Substitutions in a minibinder against the ribonuclease P protein

The target is the protein component of ribonuclease P from Pseudomonadota.

Target sequence: MASYPRTCRLTRPSEFQYVFERGLHRRVQVQGLFARVRESSSSQARLGFALSKRSLKHAVDRNRVKRLTRESFRLHREQLPRLDMVIITQSEVAQLNNAAILQQLDILWEQLSRLYPALKTTPQAKLTV

Starting binder sequence: SEEEEEEEEEMREIIEYLNLIEELLDEFYELHEKMEKGELTPDEVEDLDAIAIQILFYIHNIWEYGYETEELDELDDLASMVMNEAMELMAQQ

A model of the two together, with the target as the first chain:
Amino acid sequence: MASYPRTCRLTRPSEFQYVFERGLHRRVQVQGLFARVRESSSSQARLGFALSKRSLKHAVDRNRVKRLTRESFRLHREQLPRLDMVIITQSEVAQLNNAAILQQLDILWEQLSRLYPALKTTPQAKLTV
Amino acid sequence: SEEEEEEEEEMREIIEYLNLIEELLDEFYELHEKMEKGELTPDEVEDLDAIAIQILFYIHNIWEYGYETEELDELDDLASMVMNEAMELMAQQ
Repeated sequence: MASYPRTCRLTRPSEFQYVFERGLHRRVQVQGLFARVRESSSSQARLGFALSKRSLKHAVDRNRVKRLTRESFRLHREQLPRLDMVIITQSEVAQLNNAAILQQLDILWEQLSRLYPALKTTPQAKLTV
Repeated sequence: SEEEEEEEEEMREIIEYLNLIEELLDEFYELHEKMEKGELTPDEVEDLDAIAIQILFYIHNIWEYGYETEELDELDDLASMVMNEAMELMAQQ
């Protein structure tokens, strides 16, 4: 079963100040949300959230989006590039059901993998003789 | 006590996020004022977008500790609006 350890969460300010440095990050948009991403200083992908009350007024809706995103990330994180990612919601996400949000997250992970093929989180095993 | 040490650590992290927000506020408001006048350069639009997202990220993490104030709610609303406007301006480039 895939894990979601503390080390893949963007939650400590002292570890992540550089994530927003100009010129070193990209925005990747899907329906209802986007990710602001940068190459991670860690050996693995990391996930954080900036879910504004303007985009999702009720905490239950923000918590729903966080849980769906964490679950999808947990299932895909070993194949994701080593990126620090901040997920931002737009108001359209409130109109998406759980299946639609998960579908958009699948698209997001695929786009990130296409954009950053060289940043795989695990070195490929060498075939050694 | 162990509970007091955990509460002190949480408060230190809240204060650290608040200090990070404070460091951004002068530039945030300055660039927002320029945006309202139509005076931002393309580089300044990108700066304002990044600053707005940073503020939103820090506020969200403060909320995760259960610390909520009317001032943070107002800043969240403004930063979200400013981020959306900056994104629209960047799409016109």

All structures and outcomes described here are computed predictions, and no binding has been measured.

The first mutant, Y17T in helix 1 of the binder, ranks better than the starting design. The tyrosine lies against target P13 and makes a hydrogen bond to the backbone of target T11. Threonine keeps the proline contact but gives up the hydrogen bond, and binder E16 also loses touch with that proline. These losses do not explain the improvement, although a smaller side chain may let the helix settle more comfortably against the target. Y17T is kept, and this mutant becomes the working design.

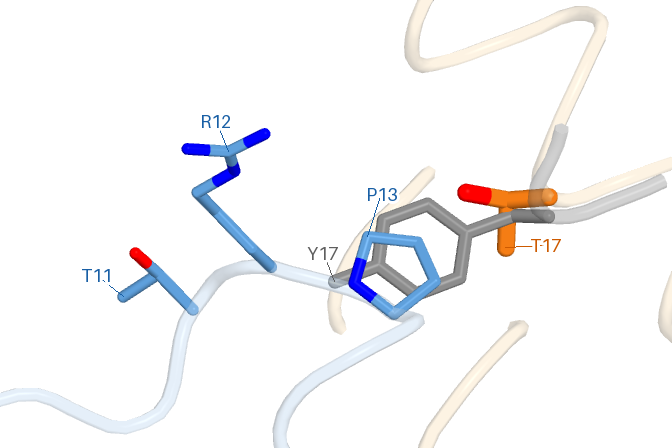
Y17T beside target T11, R12 and P13, with the old side chain in gray, the new one in orange and target residues in blue. Dashes in these pictures mark polar contacts in a single prediction; the discussion ignores those that don't recur across predictions.

F57M, in binder helix 2, is predicted to be neutral. The phenylalanine sits in a hydrophobic patch formed by F16 and F20 on a target helix and V86 on a target strand. Methionine retains these partners and also reaches target G48 and A50, while neighboring contacts shift. Its long, flexible, nonpolar side chain appears to be an adequate stand-in for the ring, but with no advantage gained, F57 stays.

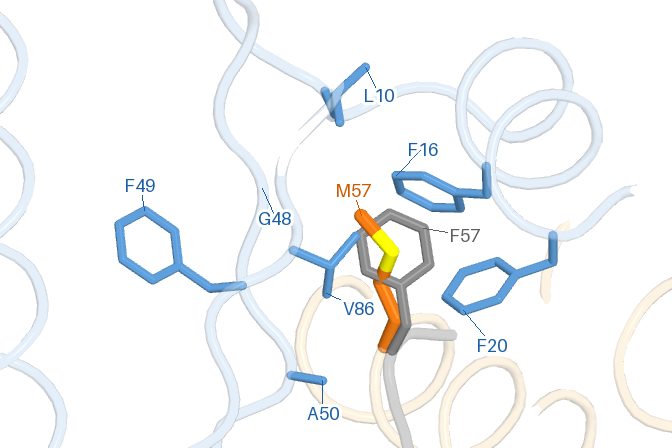
F57M among target L10, F16, F20, G48, F49, A50 and V86.

At the same position, F57K ranks far worse than the working design. The binder can no longer be placed on the target with confidence, so there are no reliable new contacts to examine. Lysine resembles methionine in length and flexibility but ends in a charge. The likely difficulty is the cost of removing that charge from water and burying it among target F16, F20 and V86.

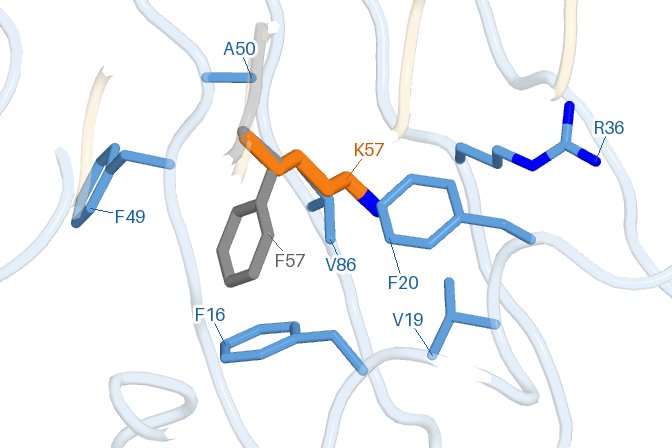
F57K laid onto the earlier design's pose, near target F16, F20, F49 and V86.

The helix 1 substitution L20M leaves the ranking about where it was. Leucine rests against target P13, and methionine does the same. A proline ring offers a small nonpolar surface that either side chain can presumably cover, so the extra reach of methionine brings no evident benefit. The working design keeps L20.

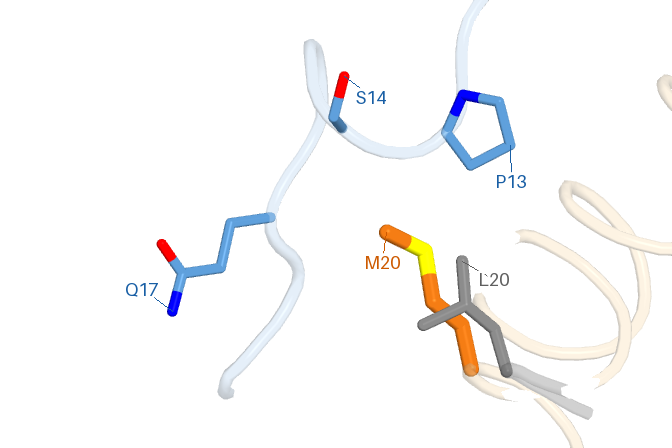
L20M with target P13, S14 and Q17.

E13G, also in helix 1, is predicted to weaken binding and is set aside. The glutamate forms a salt bridge with R12 in a target loop, whereas glycine has no lasting contact with the target. Elsewhere, binder Y58 gains a hydrogen bond to target Q17, but binder F57 parts from target F20, among other shifts. The penalty could come from losing the side chain's contact, from glycine's tendency to destabilize helices, or from both.

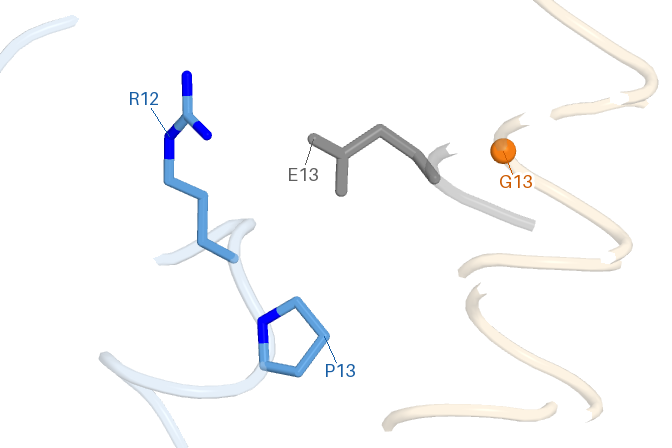
E13G next to target R12 and P13.

With E13L at that site, the binder is predicted to bind more tightly. Leucine replaces the salt bridge to target R12 with a packing contact to the same residue. Farther away, binder D77 gains a backbone hydrogen bond with target R54, and binder I53 loses contact with target R36. Since glycine and leucine both remove the charge, their opposite outcomes suggest that side-chain bulk and helix stability matter more here than the ion pair. Arginine has a hydrocarbon stem that a nonpolar neighbor can use. E13L joins Y17T in the working design.

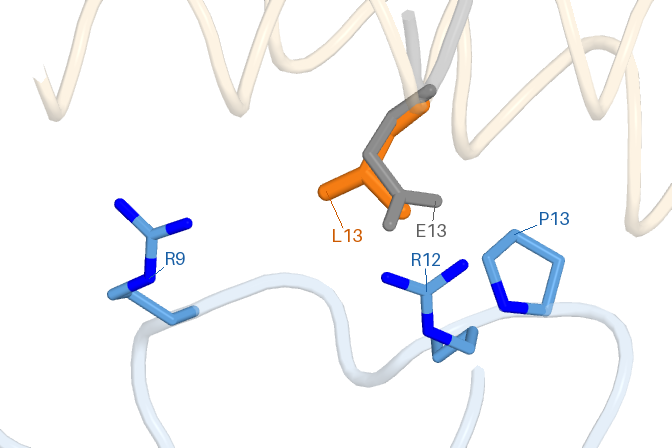
E13L with target R9, R12 and P13.

Q54I, in helix 2, ranks lower and is not retained. Both glutamine and isoleucine lie against target F20, and the contact that disappears is elsewhere, between binder E46 and target R22. A hydrophobic partner evidently does not guarantee that a more hydrophobic residue will help. This position may be partly exposed to water, favoring a side chain with a nonpolar stem and a polar tip.

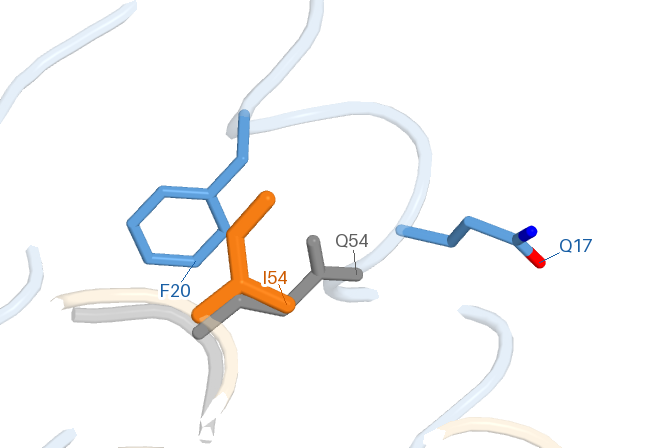
Q54I beside target Q17 and F20.

In helix 3, D76G is predicted to be strongly deleterious. The aspartate fits against target S52 and accepts a hydrogen bond from the backbone of target K53, while glycine only grazes the serine. Neighboring binder D77 also loses its salt bridge and backbone hydrogen bond with target R54. A carboxylate is well suited to holding an exposed backbone amide, so binder D76 probably anchors this target loop, and glycine may loosen the helix as well. The aspartate stays.

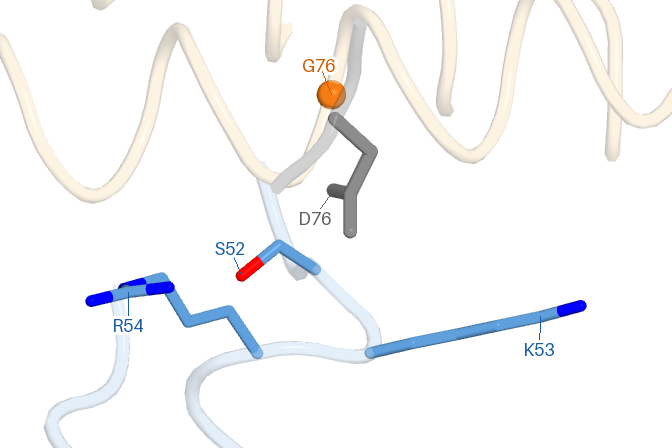
D76G alongside target S52, K53 and R54.

Back in helix 2, Q54E is predicted to be beneficial. Glutamate meets target F20 just as glutamine does and forms no new salt bridge. The changes lie around it: binder L13 and E16 gain contact with target P13, and binder L20 with target F16, while binder T17 eases off the proline and binder D43 and E46 leave target R22. Unlike isoleucine, glutamate preserves the shape and polar tip of glutamine, and its charge may suit a target rich in arginine and lysine. The working design now carries Y17T, E13L and Q54E.

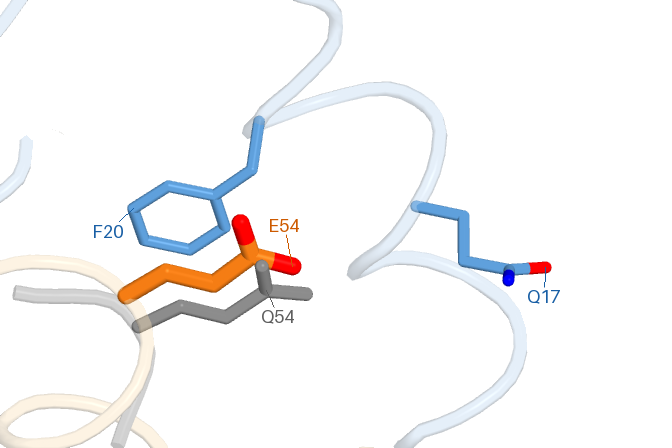
Q54E beside target Q17 and F20.

The adjacent substitution I53E ranks far lower, and the binder no longer has a dependable predicted position on the target. The isoleucine it replaces nestles against F34 and I88 on the target's strands. A carboxylate there would presumably shed water while offering these nonpolar groups little in return. Glutamate is thus favored at binder position 54 and strongly disfavored one residue away, where I53 is retained.

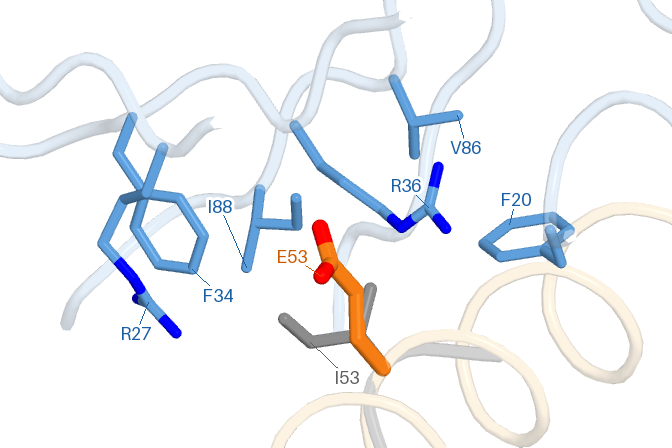
I53E laid onto the earlier design's pose, among target F20, R27, F34, R36, V86 and I88.

M81I, in helix 3, has essentially no effect on the ranking and is not adopted. Either side chain leans on target R54, although the mutant lacks the backbone hydrogen bond between that arginine and binder D77. The site seems to accept nonpolar side chains of different shapes, and that hydrogen bond appears dispensable here.

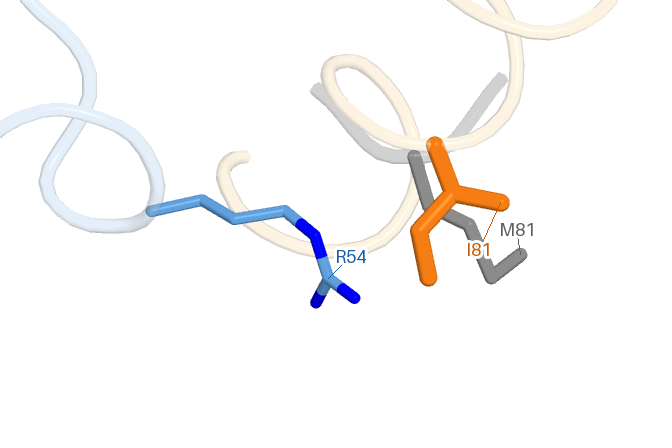
M81I next to target R54.

The helix 2 mutant F57L is predicted to bind much more weakly. In the current working design, the ring reaches target L10, F16, F20, G48, F49 and V86. Leucine holds on to target F16, F20 and V86 and adds A50, but loses L10, G48 and F49. A new salt bridge from binder D49 to target R36 does not make up the difference. Methionine was tolerated in an earlier background, which suggests that the pocket needs reach as well as hydrophobicity and that the shorter, branched leucine fills it poorly. F57 remains.

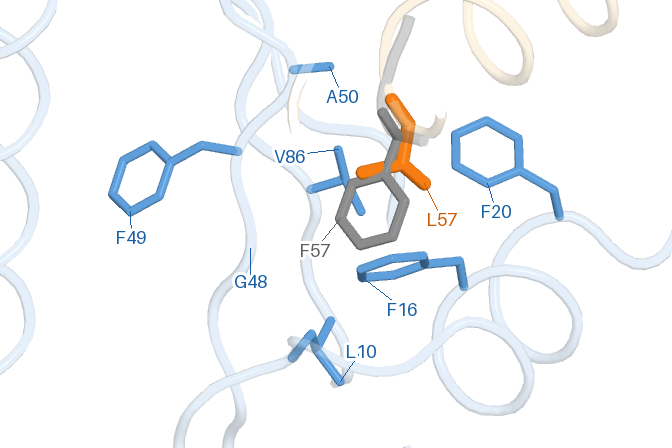
F57L among target L10, F16, F20, G48, F49, A50 and V86.

L56Y, one residue earlier in the helix, ranks much worse and is discarded. Leucine only brushes target A50 and S52, whereas tyrosine lies against target I88 and makes a hydrogen bond to the backbone of target T89. Among the accompanying shifts, however, binder I53 loses target I88 and binder F57 loses target G48. The large ring probably wins its contacts by displacing its neighbors, so a lightly engaged residue need not mark a space worth filling.

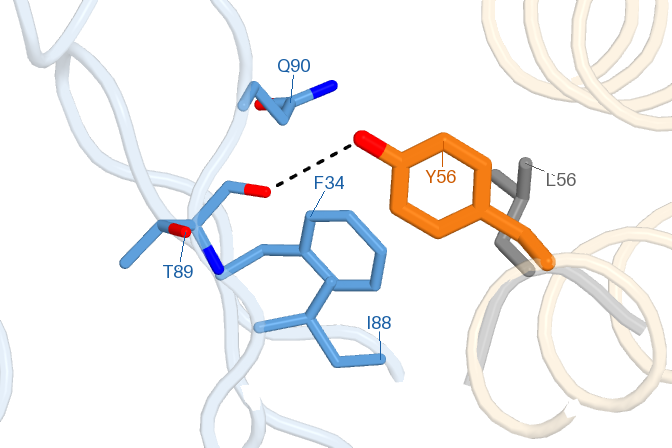
L56Y with the old binder laid onto the new pose, near target F34, I88, T89 and Q90.

Farther along helix 2, N61V is predicted to be deleterious. Asparagine sits against target F16, while valine leaves that ring and makes only a glancing contact with target P13. Binder L20 also loses target F16 and Q17, though binder D43 gains a salt bridge to target R22. Valine branches close to the backbone and may fit this spot, or the helix itself, less well. The working design keeps N61.

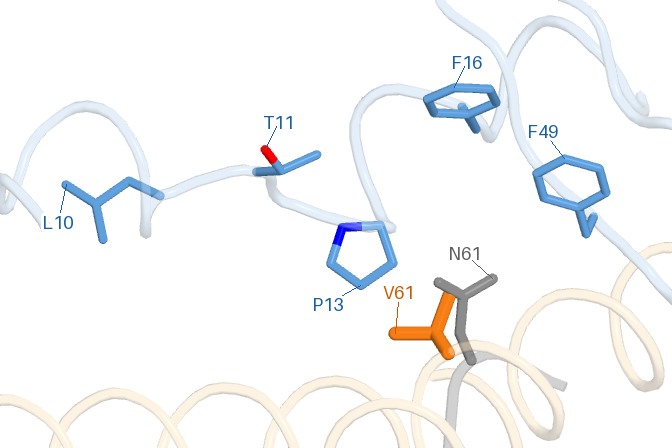
N61V with target L10, T11, P13, F16 and F49.

T17Y restores the starting residue in helix 1 and ranks far worse, so threonine stays. In the working design, T17 merely skims target P13 and F16. Tyrosine recovers its contact with the proline and its hydrogen bond to the backbone of target T11, but binder L20 and N61 both lose target F16, and binder Y58 loses target F20. Together with the first mutant, this suggests that the bulky ring keeps nearby residues from seating against the target helix, at a cost greater than the value of its hydrogen bond.

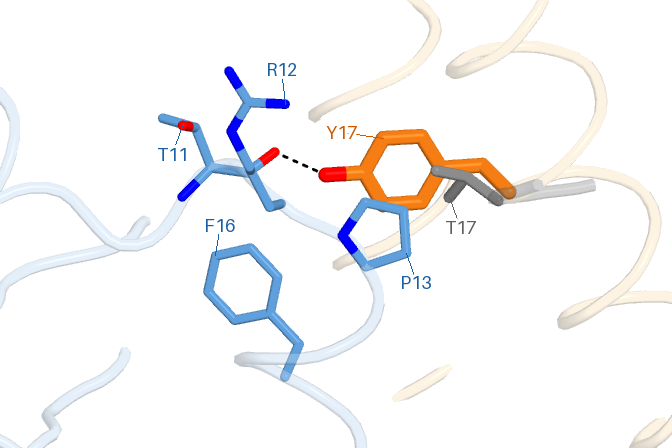
T17Y beside target T11, R12, P13 and F16.

For E27V, later in helix 1, the predicted effect is neutral. The glutamate's salt bridge to target R22 disappears, and valine finds no steady partner. Other contacts are exchanged, with binder I51 leaving that arginine and binder L13 meeting target R12. The bridge may contribute little, as is common for ion pairs exposed to water, or the gains may offset the losses. E27 is left in place.

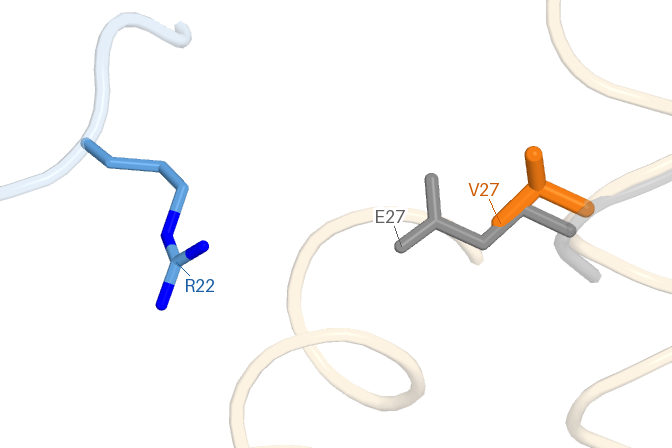
E27V near target R22.

The helix 1 mutant E16T ranks about level with the working design and is not carried forward. Both residues touch target P13, and binder L13 gains a contact with target R12. The methyl group of threonine can plausibly do what the glutamate's stem does against the proline, with little need for the charge.

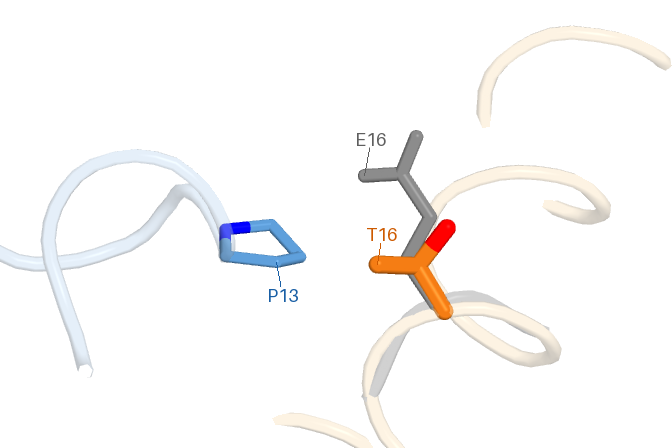
E16T next to target P13.

E9R, nearer the start of helix 1, is predicted to weaken binding, and the glutamate is retained. Binder E9 forms a salt bridge with target R12, whereas the substituted arginine makes no persistent target contact. Reversing the charge removes an attraction and probably adds repulsion, though this mutant cannot separate the two effects.

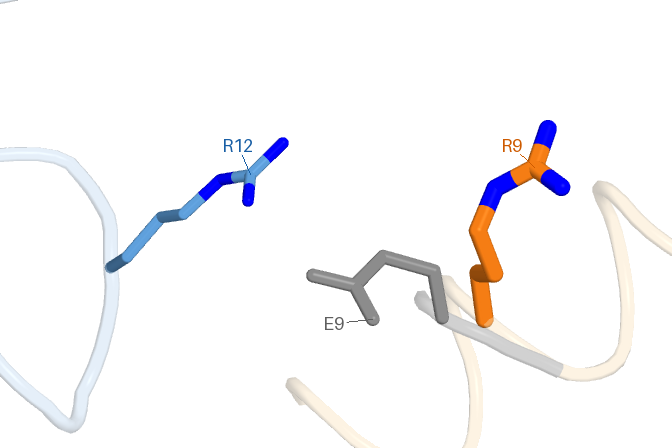
E9R near target R12.

The best design overall carries E13L, Y17T and Q54E. It ranks far better than the starting design, and its interface is predicted with confidence.

Final binder sequence: SEEEEEEEEEMRLIIETLNLIEELLDEFYELHEKMEKGELTPDEVEDLDAIAIEILFYIHNIWEYGYETEELDELDDLASMVMNEAMELMAQQ

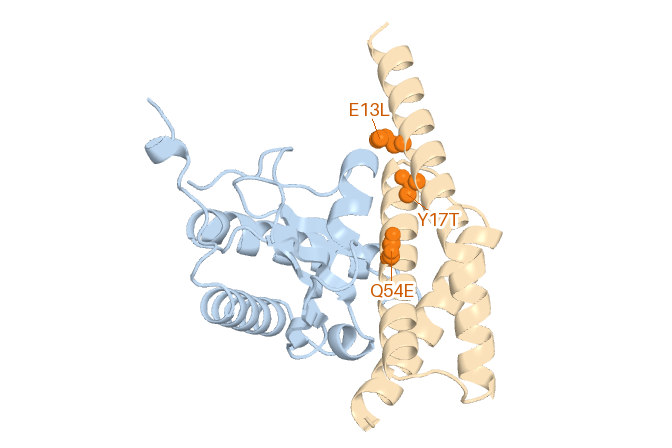
The whole final complex, with the target in pale blue, the binder in pale orange and the side chains changed by E13L, Y17T and Q54E as orange spheres.

Against this target, the predictions favor a binder with a closely fitted hydrophobic center on helix 2. Binder position 57 calls for a nonpolar side chain with enough reach for the pocket around target F16, F20 and V86: phenylalanine serves, as does methionine in the background tested, but leucine falls short. Binder I53 extends this center to target F34 and I88. Around it, the favored binder residues are glutamate at 54, leucine over tyrosine at 56 and asparagine over valine at 61. On helix 3, binder D76 appears to be an anchor for the backbone of the target loop from S52 to R54. Binder E64, E68, D73 and D77 also pair with basic target residues, although their importance is untested.

On binder helix 1, the predictions favor an acid at position 9 to meet target R12, leucine at 13 and the small threonine at 17. Binder positions 16, 20 and 27, like 81 on helix 3, tolerate the alternatives tried. The changes they disfavor are charges in the hydrophobic center, glycine at helical contact positions, a positive charge facing target R12, and large rings that gain a hydrogen bond at the expense of their neighbors' packing.